# Fitting a minibinder to a DNA-packaging protein

How can a binder cover a greasy helical surface while satisfying the charges and exposed backbone around it? That is the problem posed by this site on a DNA-packaging protein from Hyphomicrobiales, which a 93-residue minibinder meets with its strands and loops. All structures and binding effects here are model predictions, and experiments might disagree.

Target sequence: MGNVVIATLGPLYDLDEVKLHLRVEGNDDDTLIEAMMDAAEQQVLQYCNISLVPFGKEATFKVAALMAITAMYDNRAGEGEVSLPASSKNLINPYRWLRV

Starting binder, the first lead: SFIEDVRRDAEEVVREFPGMRAQFFPDEDGSGAALVVEYRGREWVILIQLDRRIITLFRPKGKAIAVRELKDVDDPEEFKAIVREAARIIRGQ

A model of the two together, with the target as the first chain:
């Protein structure tokens, strides 16, 4: 199975970094966390209607995505999708590109 | 509420640093927040995870530069000390 990201970003975060923020030890959840990383990256970009993280806002978008991953991971035994948290939206709202 | 106390304490610490400004973005459930800090035209983020007892400072380009454990989530002086340490790091960069 390929790791497909609709917008190829490269530098947002890596697995070890995300595991640190989730306080996850061991490798049992690595595939799941990688899927969540891809989903969160897509969520923040799609919310803003952009293809790339704005220059100079890498920390803000990283944290917005990490908040989304945390919500997904904490709800991993639940059903359905976890939407982008309000905290994540609030962080990245200034960078939304609303084309009509 | 507890998250509002956290906001007040974080803002109090940031006010100790001339030229430093911060905006507080809480999670809906009060489990944490992001504190976005602007200093000398650069944007840093302090990620506060109260439920995980971790506070992380991210530099403008996104790399974590400091990670601290919050041993007692109910101790405002410990929390403020960690935020103050992060602010000192920001100031010294």
């Amino acid at each position: 199975m390929g790791n497909v990201v609709i917008a190829t970003l490269g530098p947002l975060y890596d697995l070890d970094e995300v595991k640190l923020h989730l306080r996850v030890e061991g490798n049992d959840d690595d595939t799941l966390i990688e899927a969540m990383m891809d989903a969160a990256e897509q969520q923040v970009l799609q919310y803003c209607n952009i293809s790339l993280v704005p220059f100079g806002k890498e920390a803000t978008f990283k944290v917005a995505a990490l908040m989304a991953i945390t919500a997904m991971y904490d709800n991993r035994a639940g059903e359905g999708e976890v939407s982008l948290p309000a905290s994540s939206k609030n962080l990245i709202n200034p960078y939304r590109w609303l084309r009509v | 509420s507890f998250i509002e106390d956290v906001r007040r304490d974080a803002e109090e610490v940031v006010r100790e640093f001339p030229g430093m400004r911060a905006q507080f973005f809480p999670d809906e459930d009060g489990s944490g927040a992001a504190l976005v800090v602007e200093y000398r035209g650069r944007e840093w983020v302090i990620l506060i995870q109260l439920d995980r007892r971790i506070i992380t400072l991210f530099r403008p380009k996104g790399k974590a530069i400091a990670v601290r454990e919050l041993k007692d989530v109910d101790d405002p002086e410990e929390f403020k000390a960690i935020v103050r340490e992060a602010a000192r790091i920001i100031r010294g960069q």

## Round 1

Relative to the current lead, V45->N with F58->V makes a far poorer predicted binder. Originally, V45 rests against target A59 and V63, and F58 against target H21, K62, V63 and L66. The variant has no reliable pose, plausibly because a polar amide and a smaller side chain leave this patch poorly covered.

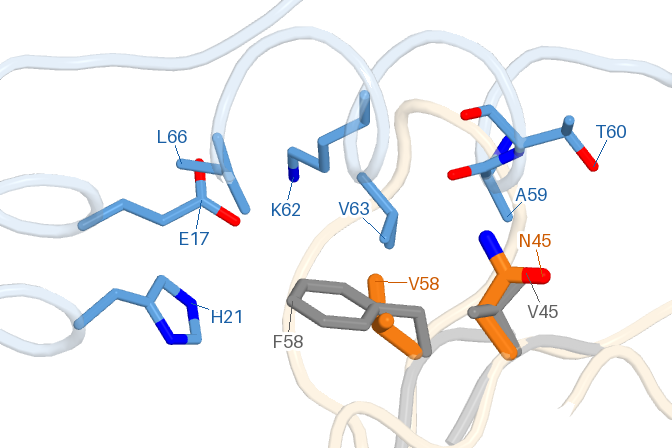
F58->V and V45->N overlaid on the earlier pose near target A59, V63 and L66, with old side chains gray, new ones orange and target residues blue. These views use one predicted model apiece and draw its polar contacts as dashes; only those that persist from model to model count as bonds in the text.

## Round 2

D27->H with A34->I produces much looser predicted binding. Position 27 trades its hydrogen bond to target S87 for contact with M67, while I34 keeps target L91 and adds V63. The added packing does not explain the decline, and the pair is dropped.

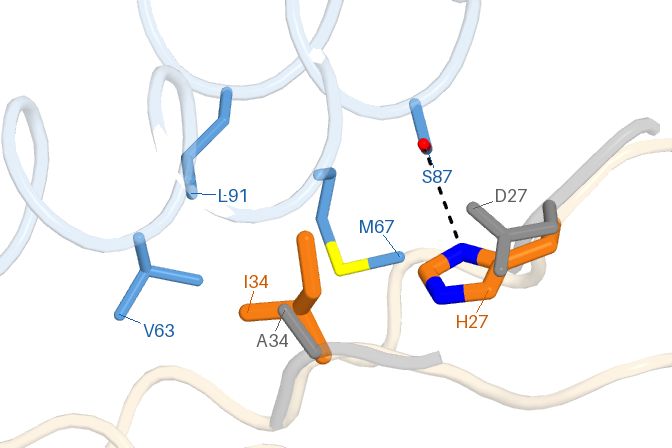
A34->I and D27->H beside target V63, M67, S87 and L91.

## Round 3

E28->Y with E43->W appears highly detrimental to predicted binding. In the lead, E28 touches target A86, while E43 forms a salt bridge with target K57 and a hydrogen bond to T60. No dependable pose emerges, perhaps because tryptophan cannot replace that charge pairing.

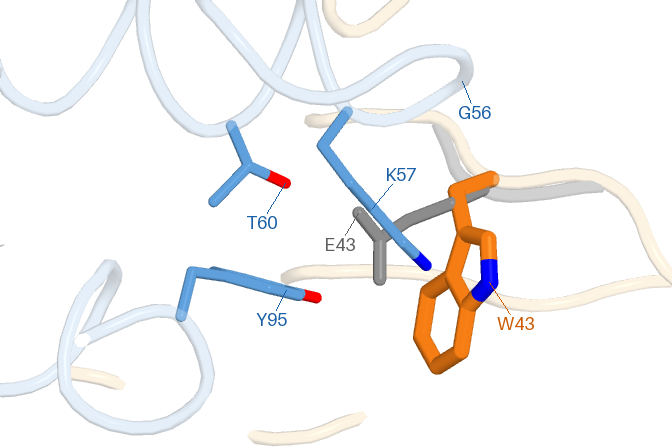
E43->W overlaid on the earlier pose near target K57 and T60.

## Round 4

As a result of V45->I and G62->Y, much predicted affinity is lost. Isoleucine enlarges the side chain facing target A59 and V63, and tyrosine replaces a loop glycine whose backbone hydrogen-bonds to target K62. Crowding or loop strain could explain why the model cannot place this variant confidently.

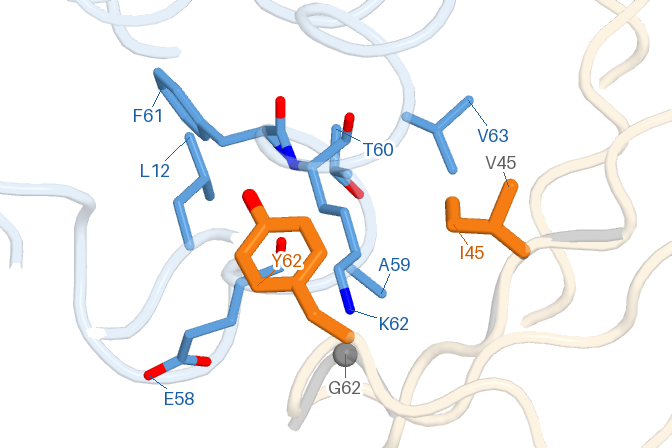
G62->Y and V45->I overlaid on the earlier pose near target A59, K62 and V63.

## Round 5

F25->Y with D27->F makes a roughly equivalent binder in the model. Y25 keeps the packing on target N90 and L91, while F27 lies against target M67 and S87, giving up the hydrogen bond. Other changes may offset each other: binder K63 gains a salt bridge to target D14, for example, but binder L47 leaves M67. The lead stays.

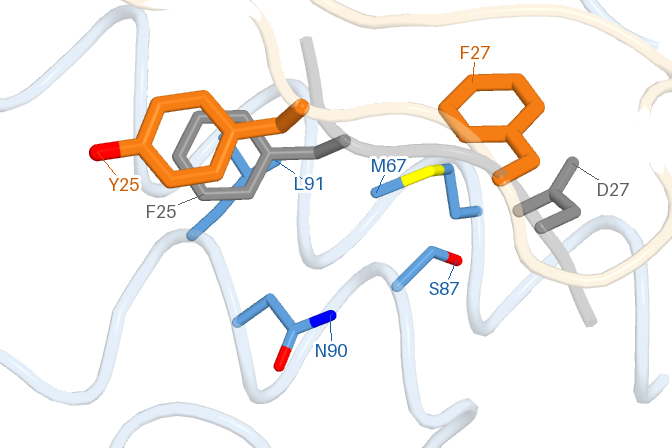
F25->Y and D27->F beside target M67, S87, N90 and L91.

## Round 6

Compared with the current lead, D27->L with L47->N produces far looser modelled binding. Leucine cannot make aspartate's hydrogen bond to target S87, and asparagine puts a polar group where L47 covered target V63 and M67. The pose becomes uncertain, possibly because burying an unpaired amide is costly.

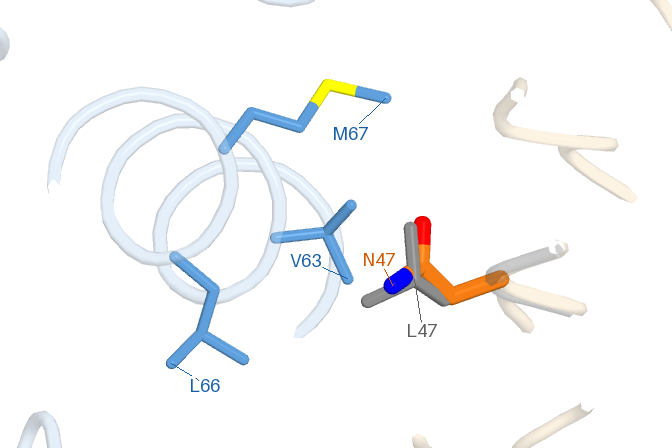
L47->N overlaid on the earlier pose near target V63, L66 and M67.

## Round 7

L47->I with P60->Q appears severely detrimental to computed binding, leaving no trustworthy pose. Isoleucine branches closer to the backbone, changing the shape offered to target V63 and M67. Glutamine may loosen the loop where P60 makes a backbone hydrogen bond with target A59.

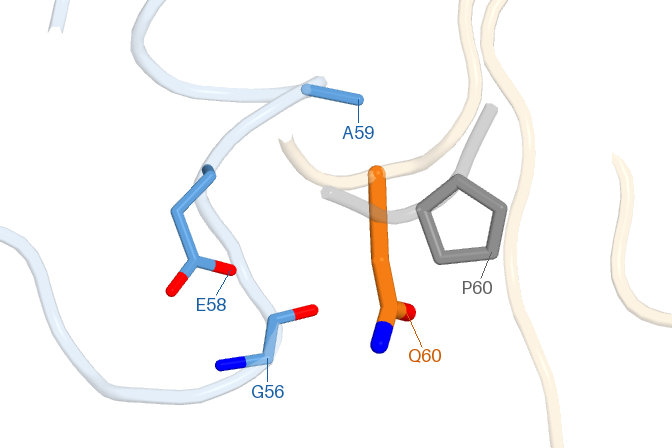
P60->Q overlaid on the earlier pose near target G56, E58 and A59.

## Round 8

With E43->Y and L47->F, predicted affinity falls sharply. Tyrosine removes the charge paired with target K57, while phenylalanine adds bulk beside target V63 and M67. Without a credible pose, this round cannot separate their effects.

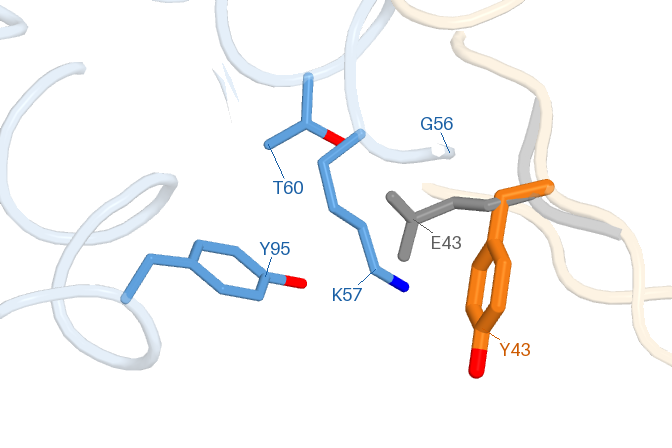
E43->Y overlaid on the earlier pose near target K57 and T60.

## Round 9

Q49->F with P60->A makes a much poorer predicted binder, with no settled pose. Phenylalanine cannot reproduce Q49's hydrogen bond to the backbone of target H21, and alanine frees the loop beside target A59. Either could contribute.

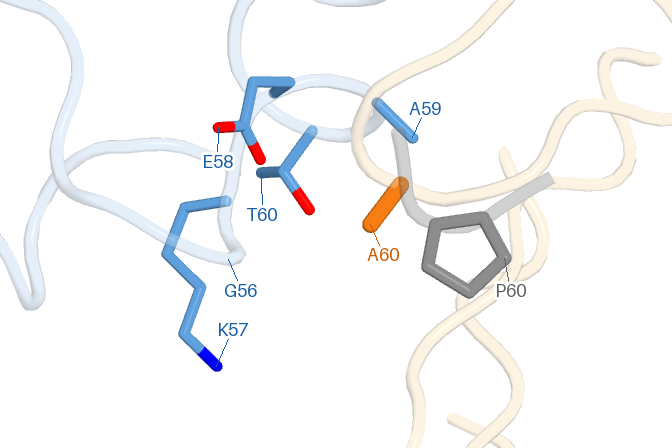
P60->A overlaid on the earlier pose near target E58 and A59.

## Round 10

D27->A with L47->F produces tighter predicted binding, and this variant becomes the current lead. A27 only grazes target S87, but F47 keeps target V63 and M67 and adds L66. Binder R53 also gains a backbone hydrogen bond to target R23, and binder K61 meets target F55.

The ring may fill the hydrophobic patch better, though neither substitution is tested alone. Its success here suggests that E43->Y was the liability in round 8.

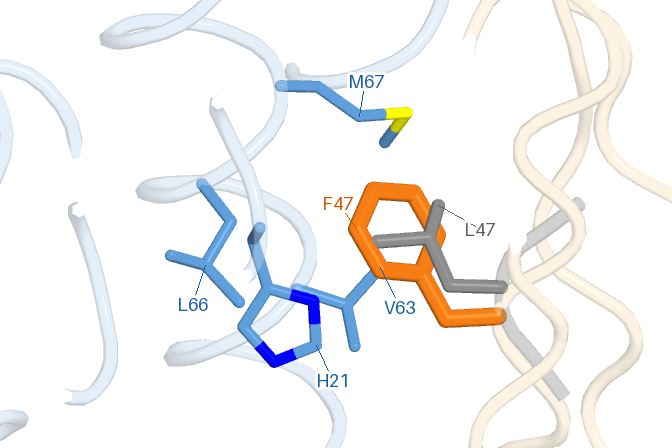
L47->F beside target H21, V63, L66 and M67.

## Round 11

E43->D with P60->T appears strongly detrimental to predicted binding. Aspartate shortens the acid reaching target K57 and T60, while threonine alters the loop, whose backbone in this lead pairs with target E58 and A59. Either might unseat this edge, and no reliable pose is found.

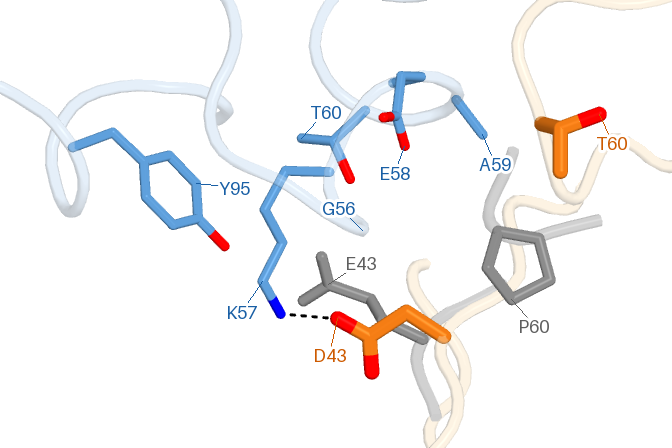
E43->D and P60->T beside target K57, E58, A59 and T60.

## Round 12

Following E43->F and F58->P, predicted affinity drops steeply and the pose is unresolved. The acid facing target K57 disappears, as does the ring covering target K62, V63 and L66. Proline also lacks a backbone NH and may disrupt the binder's strand.

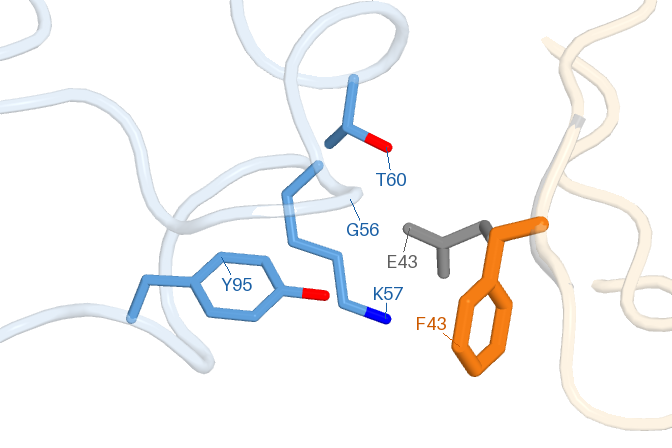
E43->F overlaid on the earlier pose near target K57 and T60.

## Round 13

Relative to the current lead, A27->R with E43->D makes a poorer predicted binder. R27 reaches target M67, and D43 keeps the K57 salt bridge without the T60 hydrogen bond. Binder K63 pairs with target D14, but binder R53 loses its bond to target R23. Aspartate can evidently support a pose, which casts suspicion on P60->T in round 11.

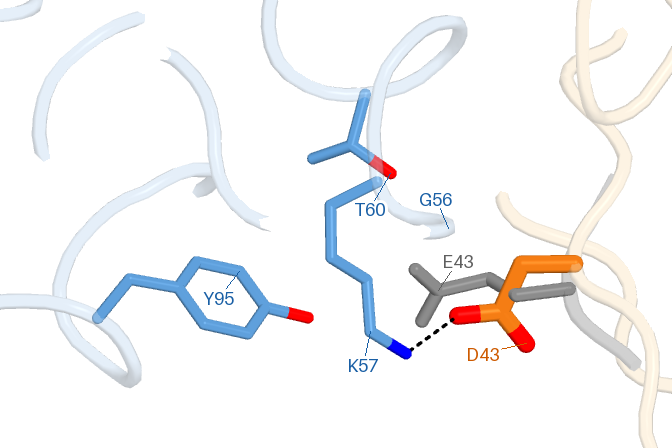
E43->D beside target K57 and T60.

## Round 14

R52->Q with P60->I produces far looser computed binding. R52 lies along target L22 and R23, hydrogen-bonds to both, and forms a salt bridge with target D74 that neutral glutamine cannot make. Isoleucine may also distort the loop beside target E58 and A59. No convincing pose remains.

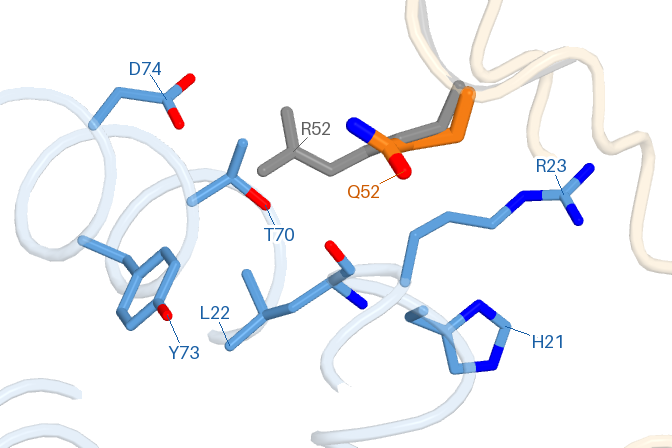
R52->Q overlaid on the earlier pose near target L22, R23 and D74.

## Round 15

R52->K with A86->L appears beneficial to predicted binding, and both enter the lead. Lysine gives up the hydrogen bond to target L22 but keeps the packing, the backbone bond to R23 and the D74 salt bridge. Binder F58 regains target H21, while binder K61 leaves target F55.

Binder position 86, in a helix, makes no lasting target contact with either side chain. These contacts do not clearly explain the gain.

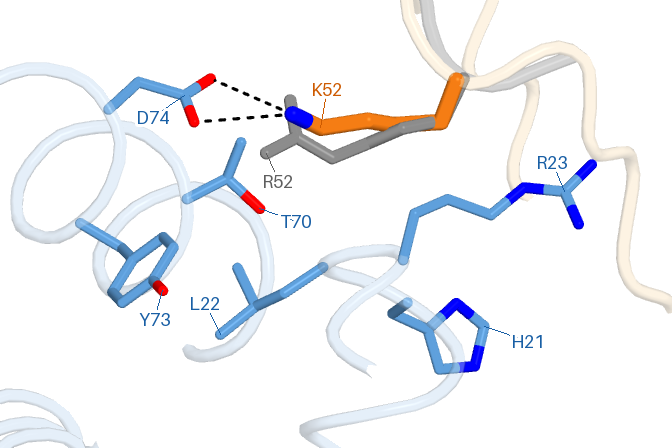
R52->K beside target L22, R23 and D74.

## Round 16

As a result of P60->N and K61->S, predicted affinity is gained, and both are kept. N60 preserves the backbone bonds to target E58 and A59 and adds packing on G56. S61, like the lysine before it, only brushes the target, and binder E43 loses its hydrogen bond to target T60.

Asparagine tolerates unusual backbone angles and may suit this loop better than the earlier replacements, but serine could share the credit.

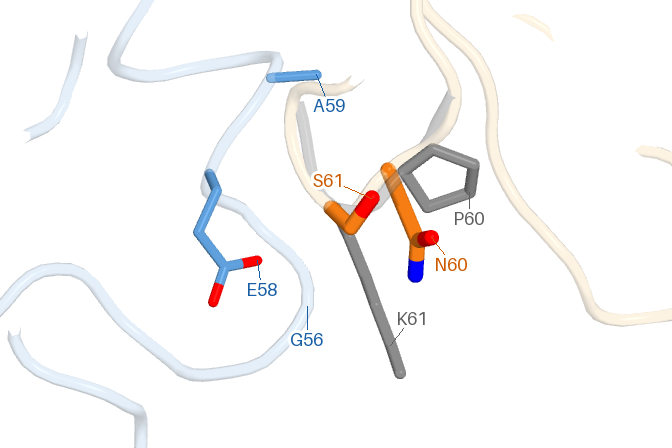
P60->N and K61->S beside target G56, E58 and A59.

## What the target asks of a binder

The best design carries D27->A, L47->F, R52->K, P60->N, K61->S and A86->L. It is predicted to bind far better than the start, with a confidently modelled interface.

Final sequence: SFIEDVRRDAEEVVREFPGMRAQFFPAEDGSGAALVVEYRGREWVIFIQLDKRIITLFRNSGKAIAVRELKDVDDPEEFKAIVRELARIIRGQ

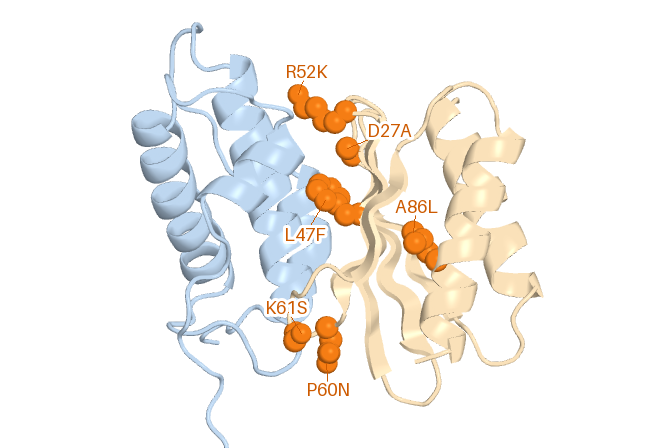
The final complex, with the target pale blue, the binder pale orange and side chains that differ from the start as orange spheres.

The predictions favor a hydrophobic center, with binder V45, F47 and F58 around target V63, and binder F25 and A34 on target L91. Around it they favor complementary charges: binder E43 against target K57, K52 against target D74, and E69 against target R23. Backbone hydrogen bonds secure the edges, from binder Q49 to target H21, N60 to target E58 and A59, and G62 to target K62. Small alanine serves at binder position 27, where larger residues reach target M67 without any predicted improvement.

Because substitutions came in pairs, the cautions are tentative. In the binder, the predictions discourage aromatics at 43, polar residues at 45 or 47, losing the ring at 58, removing the positive charge at 52, and adding bulk at 34 or 62. Position 60 looks selective: only proline and asparagine appear there in well-placed designs.